Substitutions in a helical minibinder against LpqH

The target was LpqH, a lipoprotein from Mycobacteriaceae. Its site was a face of beta strands with adjoining loops, where hydrophobic side chains lay among polar and acidic ones. All structures and binding outcomes here were computed, and none came from an assay.

Target sequence: MRFRPSALAVAAAAVVSGCGLTGSTPTEPSAQSGEVTVDGTTVETQSVECTRQEWTLLIDASAKPGRAEVFLELGGAQPIVRTVNIQNINDLNGVAGGDNGKAEATNDGSIYTISGTVVGSDPGNPGQSRTMPFEIKAPC

Starting binder, 68 residues: HHHHHHSESLIKFIIKRLRFLGNIISNILRISHDDDDDDDDDDDDDDRRFAIKIANIFLKVILRQLKQ

Computed backbone of the complex, before any changes:
């Protein structure tokens, strides 16, 4: 529990009517729900769960239906994407990891953006794998 | 209140990593499909190597956490 006086944010002005004047500001208690884009089609995820342990971060973004799972390593200058697992997002499946696919991650302080390519197939072209662009925006 | 059980927390993280691993391996197999090896062969070496490489990524992290 932190009640650090938000004085750092609004400084002495917060003492005054400044805080009262913002009382009508719409409040979002957390970042927006995430998004997953695969092969040009974007779906909104219903929940994003981020599990951090030391230098690793697991992101589990669930849509109904479908899911995107990302394994990141932290601790360097930028996050490193180890795996991306896209399951049944708009009937598309795709995987990146090891030598297949490519992924990069950035973090603006509240949202991880993971993007690149996954290798997968879709129901319209079974039996053929292809590389598809993807992007995951996960509020953590 | 005494409520911290560090071994339980570690176990939960390991289980979640194993779940991610299981999910991604299943998906790899789904994507590569489907050749039901009727005549059998090792056409699937690339898919097997991919799955093993993914498994090694997760296992290396899990083992490192257990050593620390």
């Amino acid at each position: 529990m932190r009640f650090r006086p938000s004085a750092l944010a609004v400084a002495a002005a917060a003492v005054v009517s400044g805080c009262g004047l913002t009382g009508s500001t719409p409040t979002e208690p957390s970042a927006q729900s995430g998004e997953v884009t695969v092969d040009g089609t974007t779906v909104e995820t219903q929940s994003v769960e981020c599990t951090r342990q030391e230098w690793t971060l697991l992101i589990d973004a669930s849509a109904k239906p479908g899911r995107a799972e990302v394994f990141l390593e932290l601790g360097g200058a930028q996050p490193i994407v180890r795996t991306v697992n896209i399951q049944n997002i708009n009937d598309l499946n795709g995987v990146a990891g090891g030598d297949n696919g490519k992924a990069e991650a950035t973090n603006d302080g509240s949202i991880y953006t993971i993007s690149g390519t996954v290798v997968g197939s879709d129901p319209g072209n079974p039996g053929q794998s292809r590389t598809m662009p993807f992007e995951i925006k996960a509020p953590c | 209140h005494h409520h911290h059980h560090h071994s339980e927390s570690l176990i939960k993280f390991i289980i979640k990593r194993l779940r991610f691993l299981g999910n991604i391996i299943s998906n790899i197999l789904r994507i590569s499909h489907d050749d039901d090896d009727d005549d059998d062969d090792d056409d699937d070496d690339d898919d097997r190597r991919f799955a093993i490489k993914i498994a090694n990524i997760f296992l290396k992290v899990i083992l490192r956490q257990l050593k620390q």

The starting binder laid two helices across the site. The first ran from target T51 past L58, E69 and N85 to V95 and G120, and the second touched target D99, T83, F71 and W55. Each variant was built on the running best and compared with it. Substituted positions always refer to the binder.

The first variant combined I to Q at position 31 with F to Y at position 58, and its predicted affinity was similar to that of the starting design. Binder I31 had rested against target N93, G94 and G120, whereas the polar glutamine kept only G120. The tyrosine preserved the packing on target F71 and T83 and added a hydrogen bond to T83. A loss and a gain may have cancelled. Neither substitution was kept.

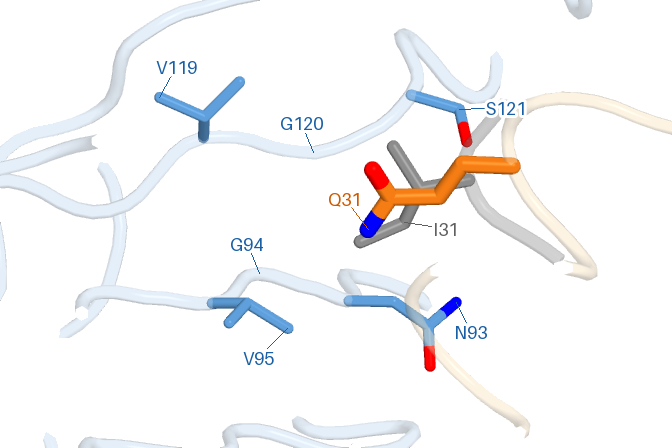
I to Q at position 31 beside target N93, G94 and G120, with the old side chain gray, the new one orange and target residues blue. Each close-up shows one of several predicted models, with close polar atoms joined by dashes; a bond that most other predictions lack is treated as absent in the text.

Per the model, binding after I to V at both positions 24 and 31 moved downward. Valine is one carbon shorter than isoleucine. At 24 it still reached target T83, N85 and V95, but at 31 it lost the contacts with N93, G94 and G120 and only grazed S121. Binder R19 also lost its salt bridge to target D60. Reduced reach at 31 was a plausible cause, and the starting design stayed.

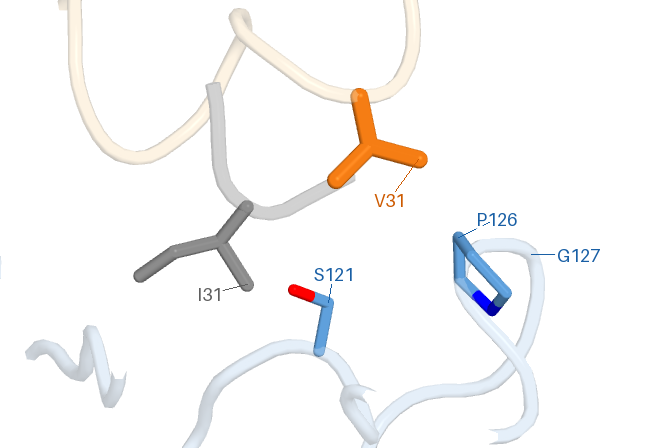
I to V at position 31 near target S121, P126 and G127, with the old binder laid onto the new pose.

The variant with L to W at position 10 and F to Y at position 20 was predicted to associate less readily than the running best. The tryptophan hardly reached target Q53. Binder F20 had covered target L58, I59, D60 and E69; the tyrosine left I59 and D60 for F71 and N85, hydrogen bonding to T83 and the E69 backbone. Binder N23 lost its backbone hydrogen bond to target N85, and the R19 salt bridge went too, so the new bonds may have come at the expense of existing ones. The pair was dropped.

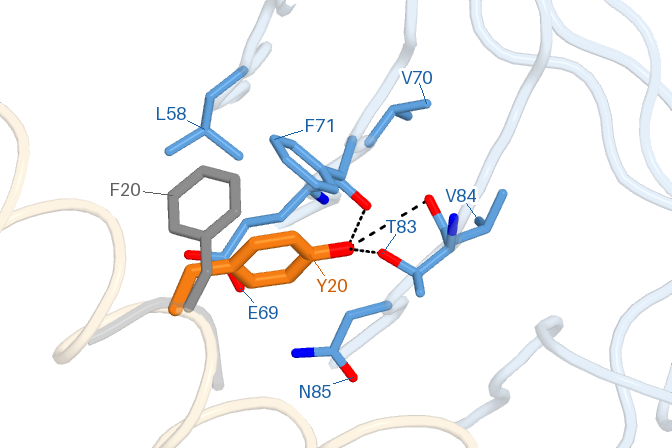
F to Y at position 20 among target L58, E69, F71, T83 and N85.

With F to Y at position 13 and K to L at position 53 applied, predicted binding was reduced. The tyrosine still lay on target T51 and Q53 and gained a hydrogen bond to T56, while binder R17 lost its own bond to that threonine. Leucine could not replace the lysine's salt bridge to target D99 and made only glancing contact with that loop. The binder R19 salt bridge also disappeared. Either substitution could have been responsible, and both were discarded.

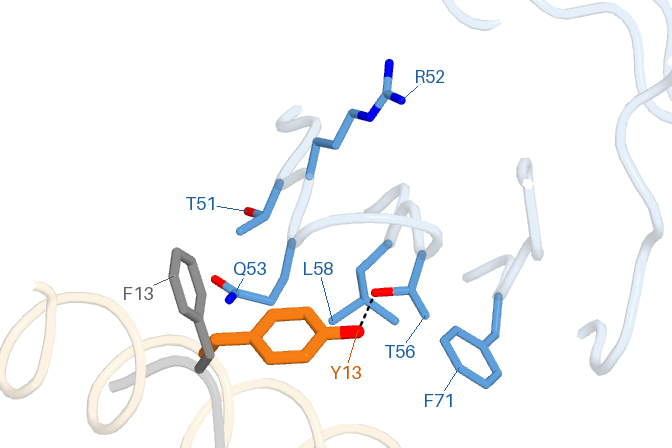
F to Y at position 13 beside target T51, Q53 and T56.

Three substitutions came next: K to H at position 16, I to A at position 28 and F to Y at position 50. The computed outcome was a large decline. Histidine, shorter and mostly uncharged, kept contact with target L58 but lost the lysine's salt bridge to E49 and hydrogen bond to T51. Alanine still touched target V95, though with less hydrophobic surface to offer, and the tyrosine kept V95 and N100 but lost G97. Weakening both ends of the interface probably added up, and the variant was set aside.

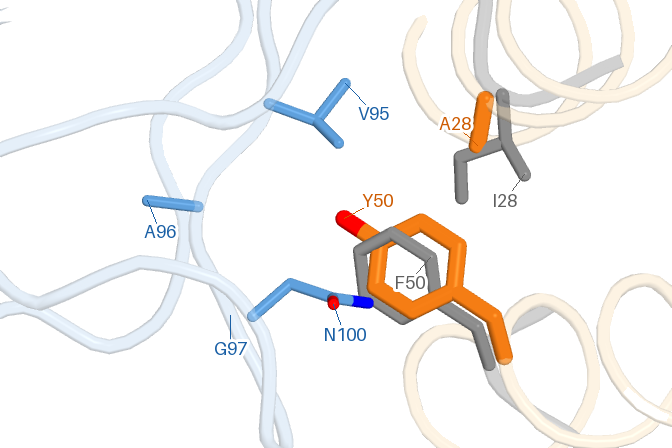
F to Y at position 50 and I to A at position 28 near target V95, G97 and N100.

For N to L at position 23, N to Y at position 27 and F to E at position 50, predicted affinity was far lower. The model could not place this binder reliably, so its new contacts were unknown. Binder N23 had hydrogen bonded to target E69, and N27 to N85 and the I86 backbone. Leucine has no polar side chain group, tyrosine is much bulkier than asparagine, and glutamate put a charge where a ring had covered target V95. Any of these could have disrupted the fit, and none was retained.

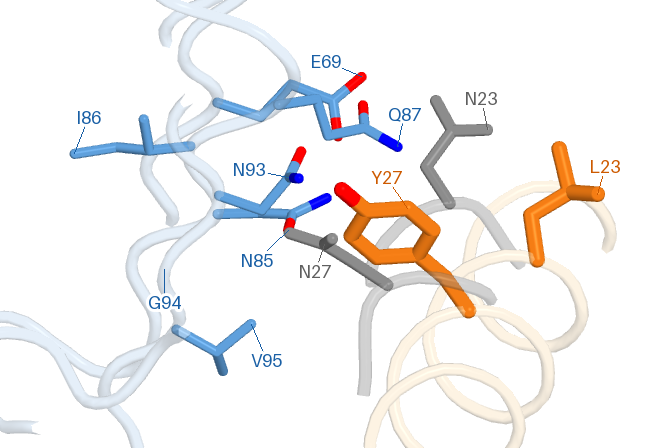
N to Y at position 27 and N to L at position 23 near target E69, N85 and Q87, with the variant laid onto the earlier design's pose.

Modelled binding after I to P at position 28 and R to E at position 30 moved sharply downward, again without a dependable pose. Binder I28 had packed against target V95, while R30 only brushed N93. Proline cannot donate a backbone hydrogen bond and tends to kink a helix, making it the likelier cause, although the charge reversal was not tested alone. The starting design remained the running best.

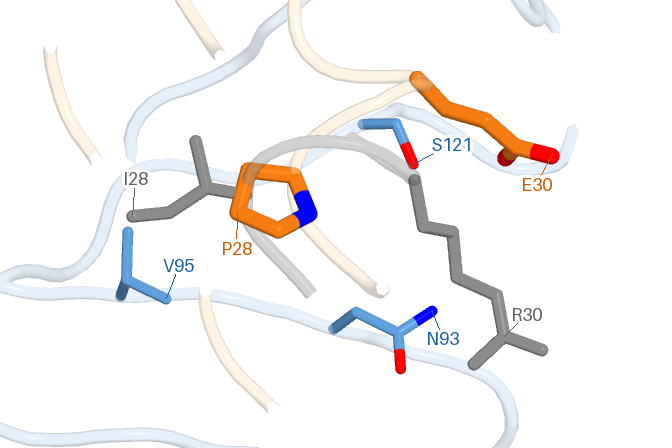
R to E at position 30 and I to P at position 28 near target N93, V95 and S121.

The variant with S to L at position 7 and F to Y at position 58 was expected to associate more readily, and it became the running best. Neither residue at 7 made steady contact with the target. The tyrosine again kept its ring on target F71 and T83 while its hydroxyl bonded to T83. That bond was the visible gain, but leucine also favors helices more than serine does, so the credit could not be assigned.

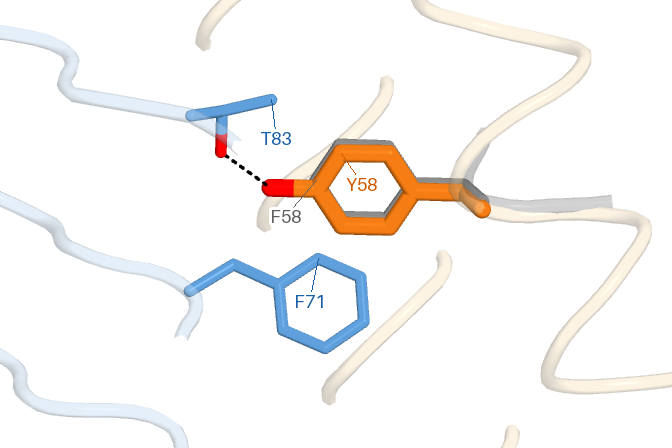
F to Y at position 58 against target F71 and T83.

With Q to H at position 65 applied alone, predicted binding was enhanced, and the substitution was carried forward. The glutamine had leaned on target Q53. Histidine instead packed against target E54 and hydrogen bonded to it, suggesting that a polar ring suited this acidic loop. The gain came even though binder F13 lost contact with target T51.

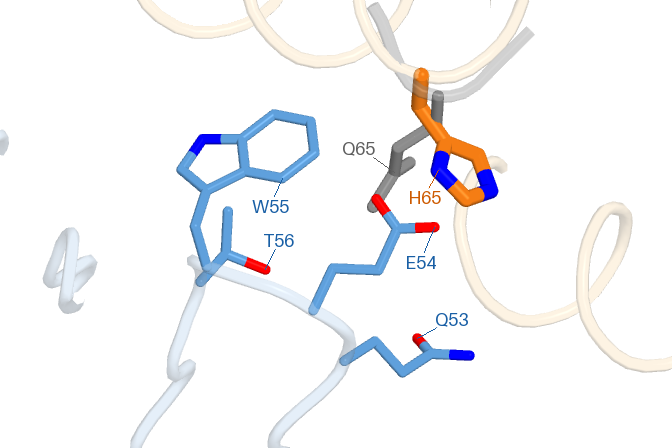
Q to H at position 65 beside target Q53, E54, W55 and T56.

The binder then received R to Y at position 17, F to Q at position 20 and K to E at position 53. The computed outcome was an improvement, and all three were kept. The tyrosine gave up arginine's hydrogen bonds to target Q53 and T56 but lay across hydrophobic L58 and F71. Glutamine touched target L58 and E69 and bonded to the I59 backbone. Glutamate traded the salt bridge with target D99 for a bond to its backbone and packing on G98. This brought like charges together, so the other gains may have outweighed a repulsion.

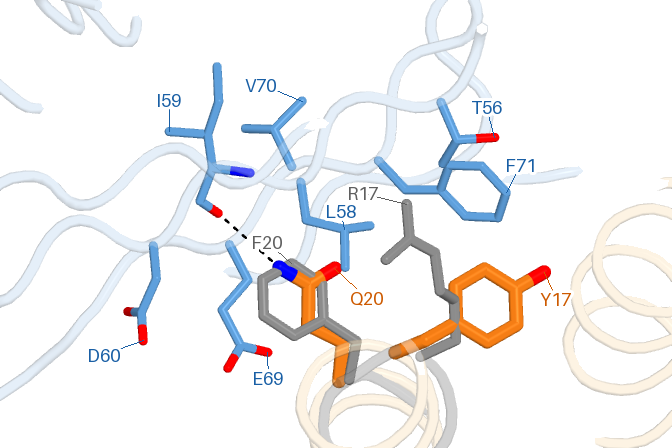
F to Q at position 20 and R to Y at position 17 near target L58, I59, E69 and F71.

For Y to L at position 17 with D to M at position 35, predicted affinity was higher, giving a new running best. Leucine covered target L58 and F71 as the tyrosine had. The aspartate had scarcely met target G127, whereas the longer, uncharged methionine packed on Q128 and S129, plausibly extending the interface along that loop. Binder Q20 also moved its hydrogen bond from the backbone of target I59 to that of V70.

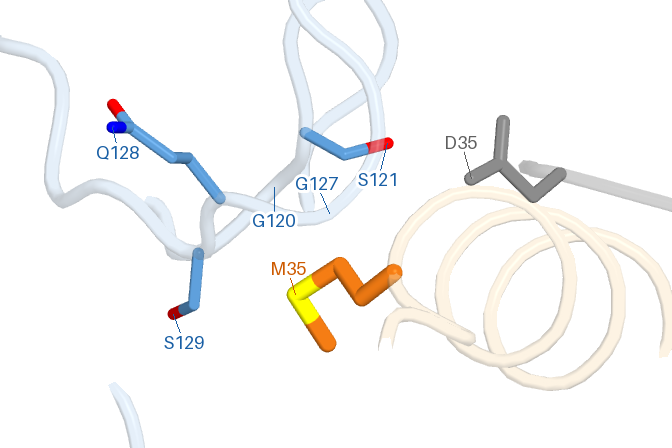
D to M at position 35 beside target G127, Q128 and S129, with the old binder laid onto the new pose.

Per the model, binding after F to M at position 13 and H to Q at position 65 moved neither up nor down. Methionine matched the phenylalanine's contacts with target T51, R52, Q53, T56 and L58. In this background the histidine lay on target Q53 and W55 and bonded to T56, and glutamine kept only that bond. Histidine's earlier advantage may have depended on its surroundings, or methionine may have compensated. The running best was unchanged.

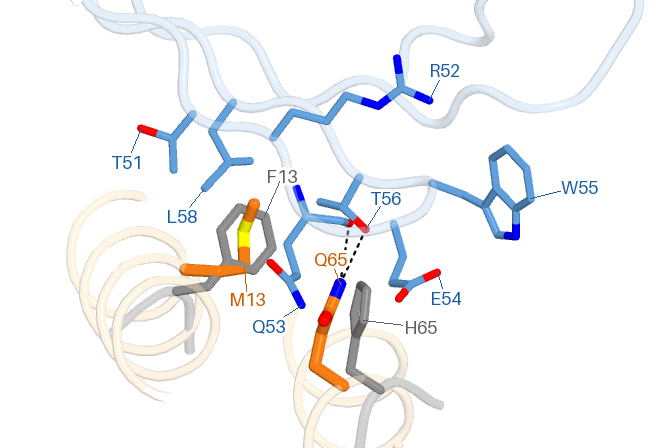
F to M at position 13 and H to Q at position 65 near target T51, Q53, W55, T56 and L58.

The variant with L to Q at position 17 was predicted to associate about as readily as the running best and was not adopted. Glutamine held on to target L58 but lost F71, and binder D34 lost its bonds to target S121 and G127. Meanwhile binder Q20 gained hydrogen bonds to target D60 and the I59 backbone, perhaps making up the difference. Position 17 apparently did not have to be hydrophobic.

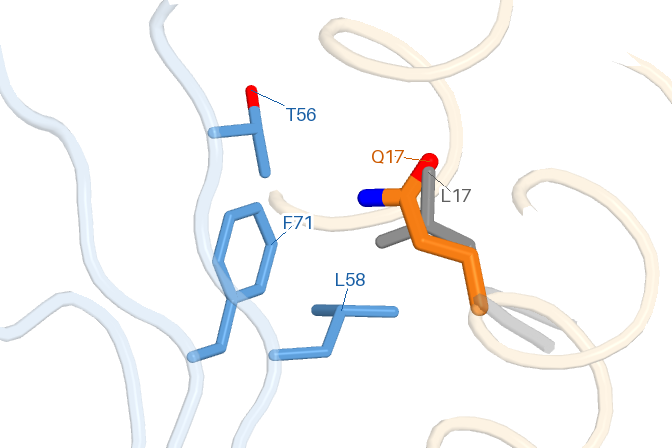
L to Q at position 17 near target T56, L58 and F71.

With F to M at position 13, D to M at position 46 and V to E at position 61 applied, predicted binding was maintained. Methionine at 13 again reproduced the ring's contacts, and position 46 had no steady target contact before or after. Like the valine, glutamate touched target F71, and it added a hydrogen bond to T56, although binder L17 lost contact with F71. With no net gain, the running best stood.

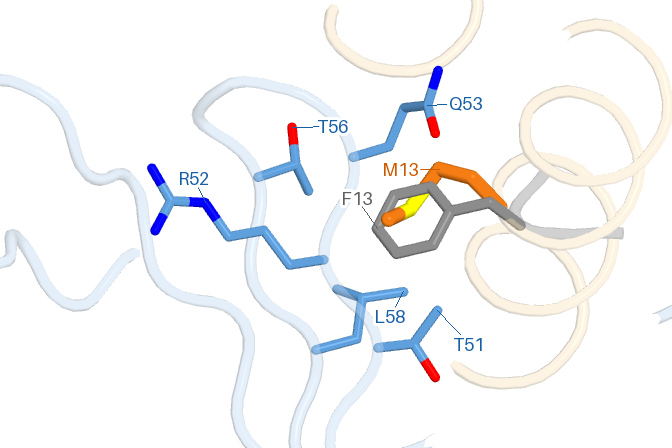
F to M at position 13 against target T51, R52, Q53, T56 and L58, with the old binder laid onto the new pose.

Another variant paired D to N at position 37 with V to T at position 61, and the model showed essentially no change in binding. Asparagine loosened the aspartate's contact with target G127. Threonine, close to valine in shape, still sat against target F71, which suggested that this spot tolerated some polarity. The pair was not kept.

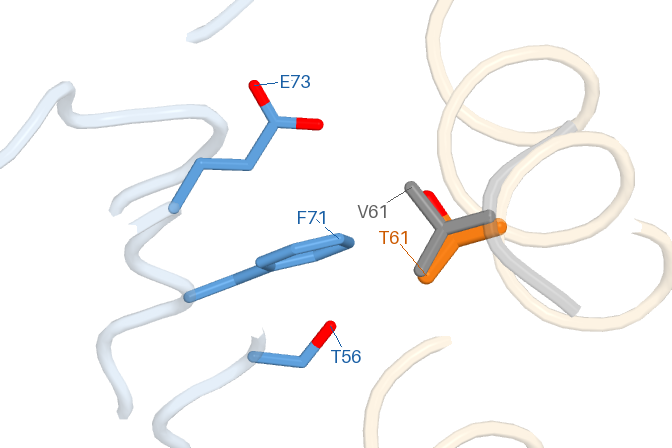
V to T at position 61 near target T56, F71 and E73.

For L to I at position 10, I to V at position 28 and R to Q at position 64, predicted affinity was similar. Isoleucine made weaker contact with target Q53 than leucine had, but valine still reached V95. Glutamine lay against target W55 as arginine had, so a positive charge seemed unnecessary there. These substitutions were also left out.

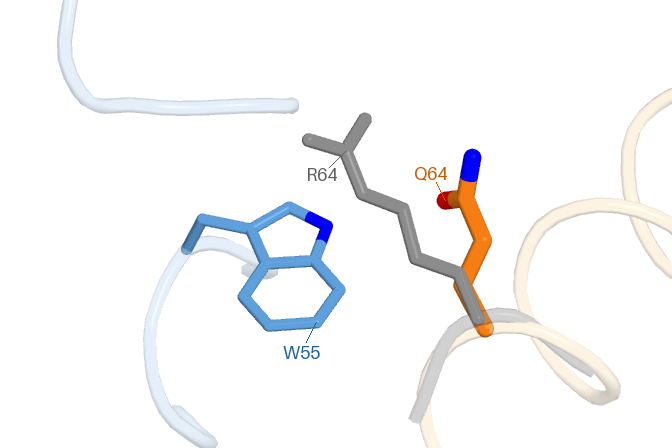
R to Q at position 64 against target W55.

The best design overall was the variant that introduced L17 and M35 into the binder. It also carried L7, Q20, E53, Y58 and H65. It was predicted to bind far better than the starting design, with a confidently modelled interface.

Final binder: HHHHHHLESLIKFIIKLLRQLGNIISNILRISHDMDDDDDDDDDDDDRRFAIEIANIYLKVILRHLKQ

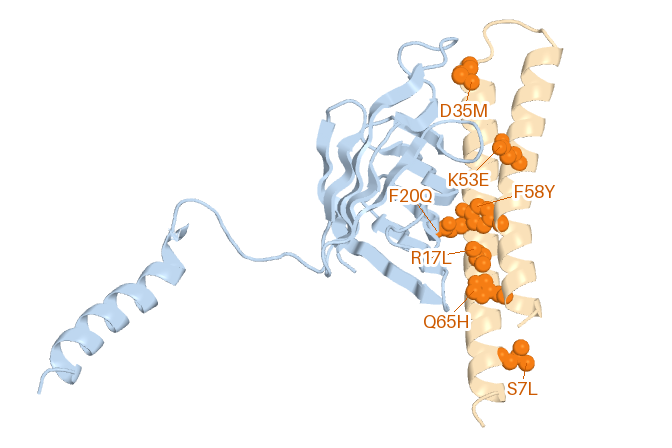
The whole final complex, with the target pale blue, the binder pale orange and side chains that differ from the start as orange spheres.

The predictions favored a binder with hydrophobic packing around a polar center. Binder I24, I28 and F50 gathered on target V95, and I31 reached the glycines nearby. In the center, binder N23 and N27 hydrogen bonded to target E69, N85 and I86, with Q20 bonding to the V70 backbone. Position 13 suited phenylalanine or methionine over the strand bearing target T51 and Q53. Tyrosine at 58 offered both a ring for target F71 and a hydroxyl for T83, while methionine at 35 and histidine at 65 engaged loops at opposite ends of the site. Positions 17, 61 and 64 accepted several side chains, including polar ones.

The predictions argued against proline within the first helix, replacing the two central asparagines, shortening position 31, and alanine at 28 or a charge at 50. Tyrosine at 13 or 20 also appeared only in variants predicted to bind worse. Each of these warnings came from combined substitutions, so individual blame remained an inference. An added hydrogen bond did not by itself improve predicted binding, and seemed most useful when the surrounding contacts survived.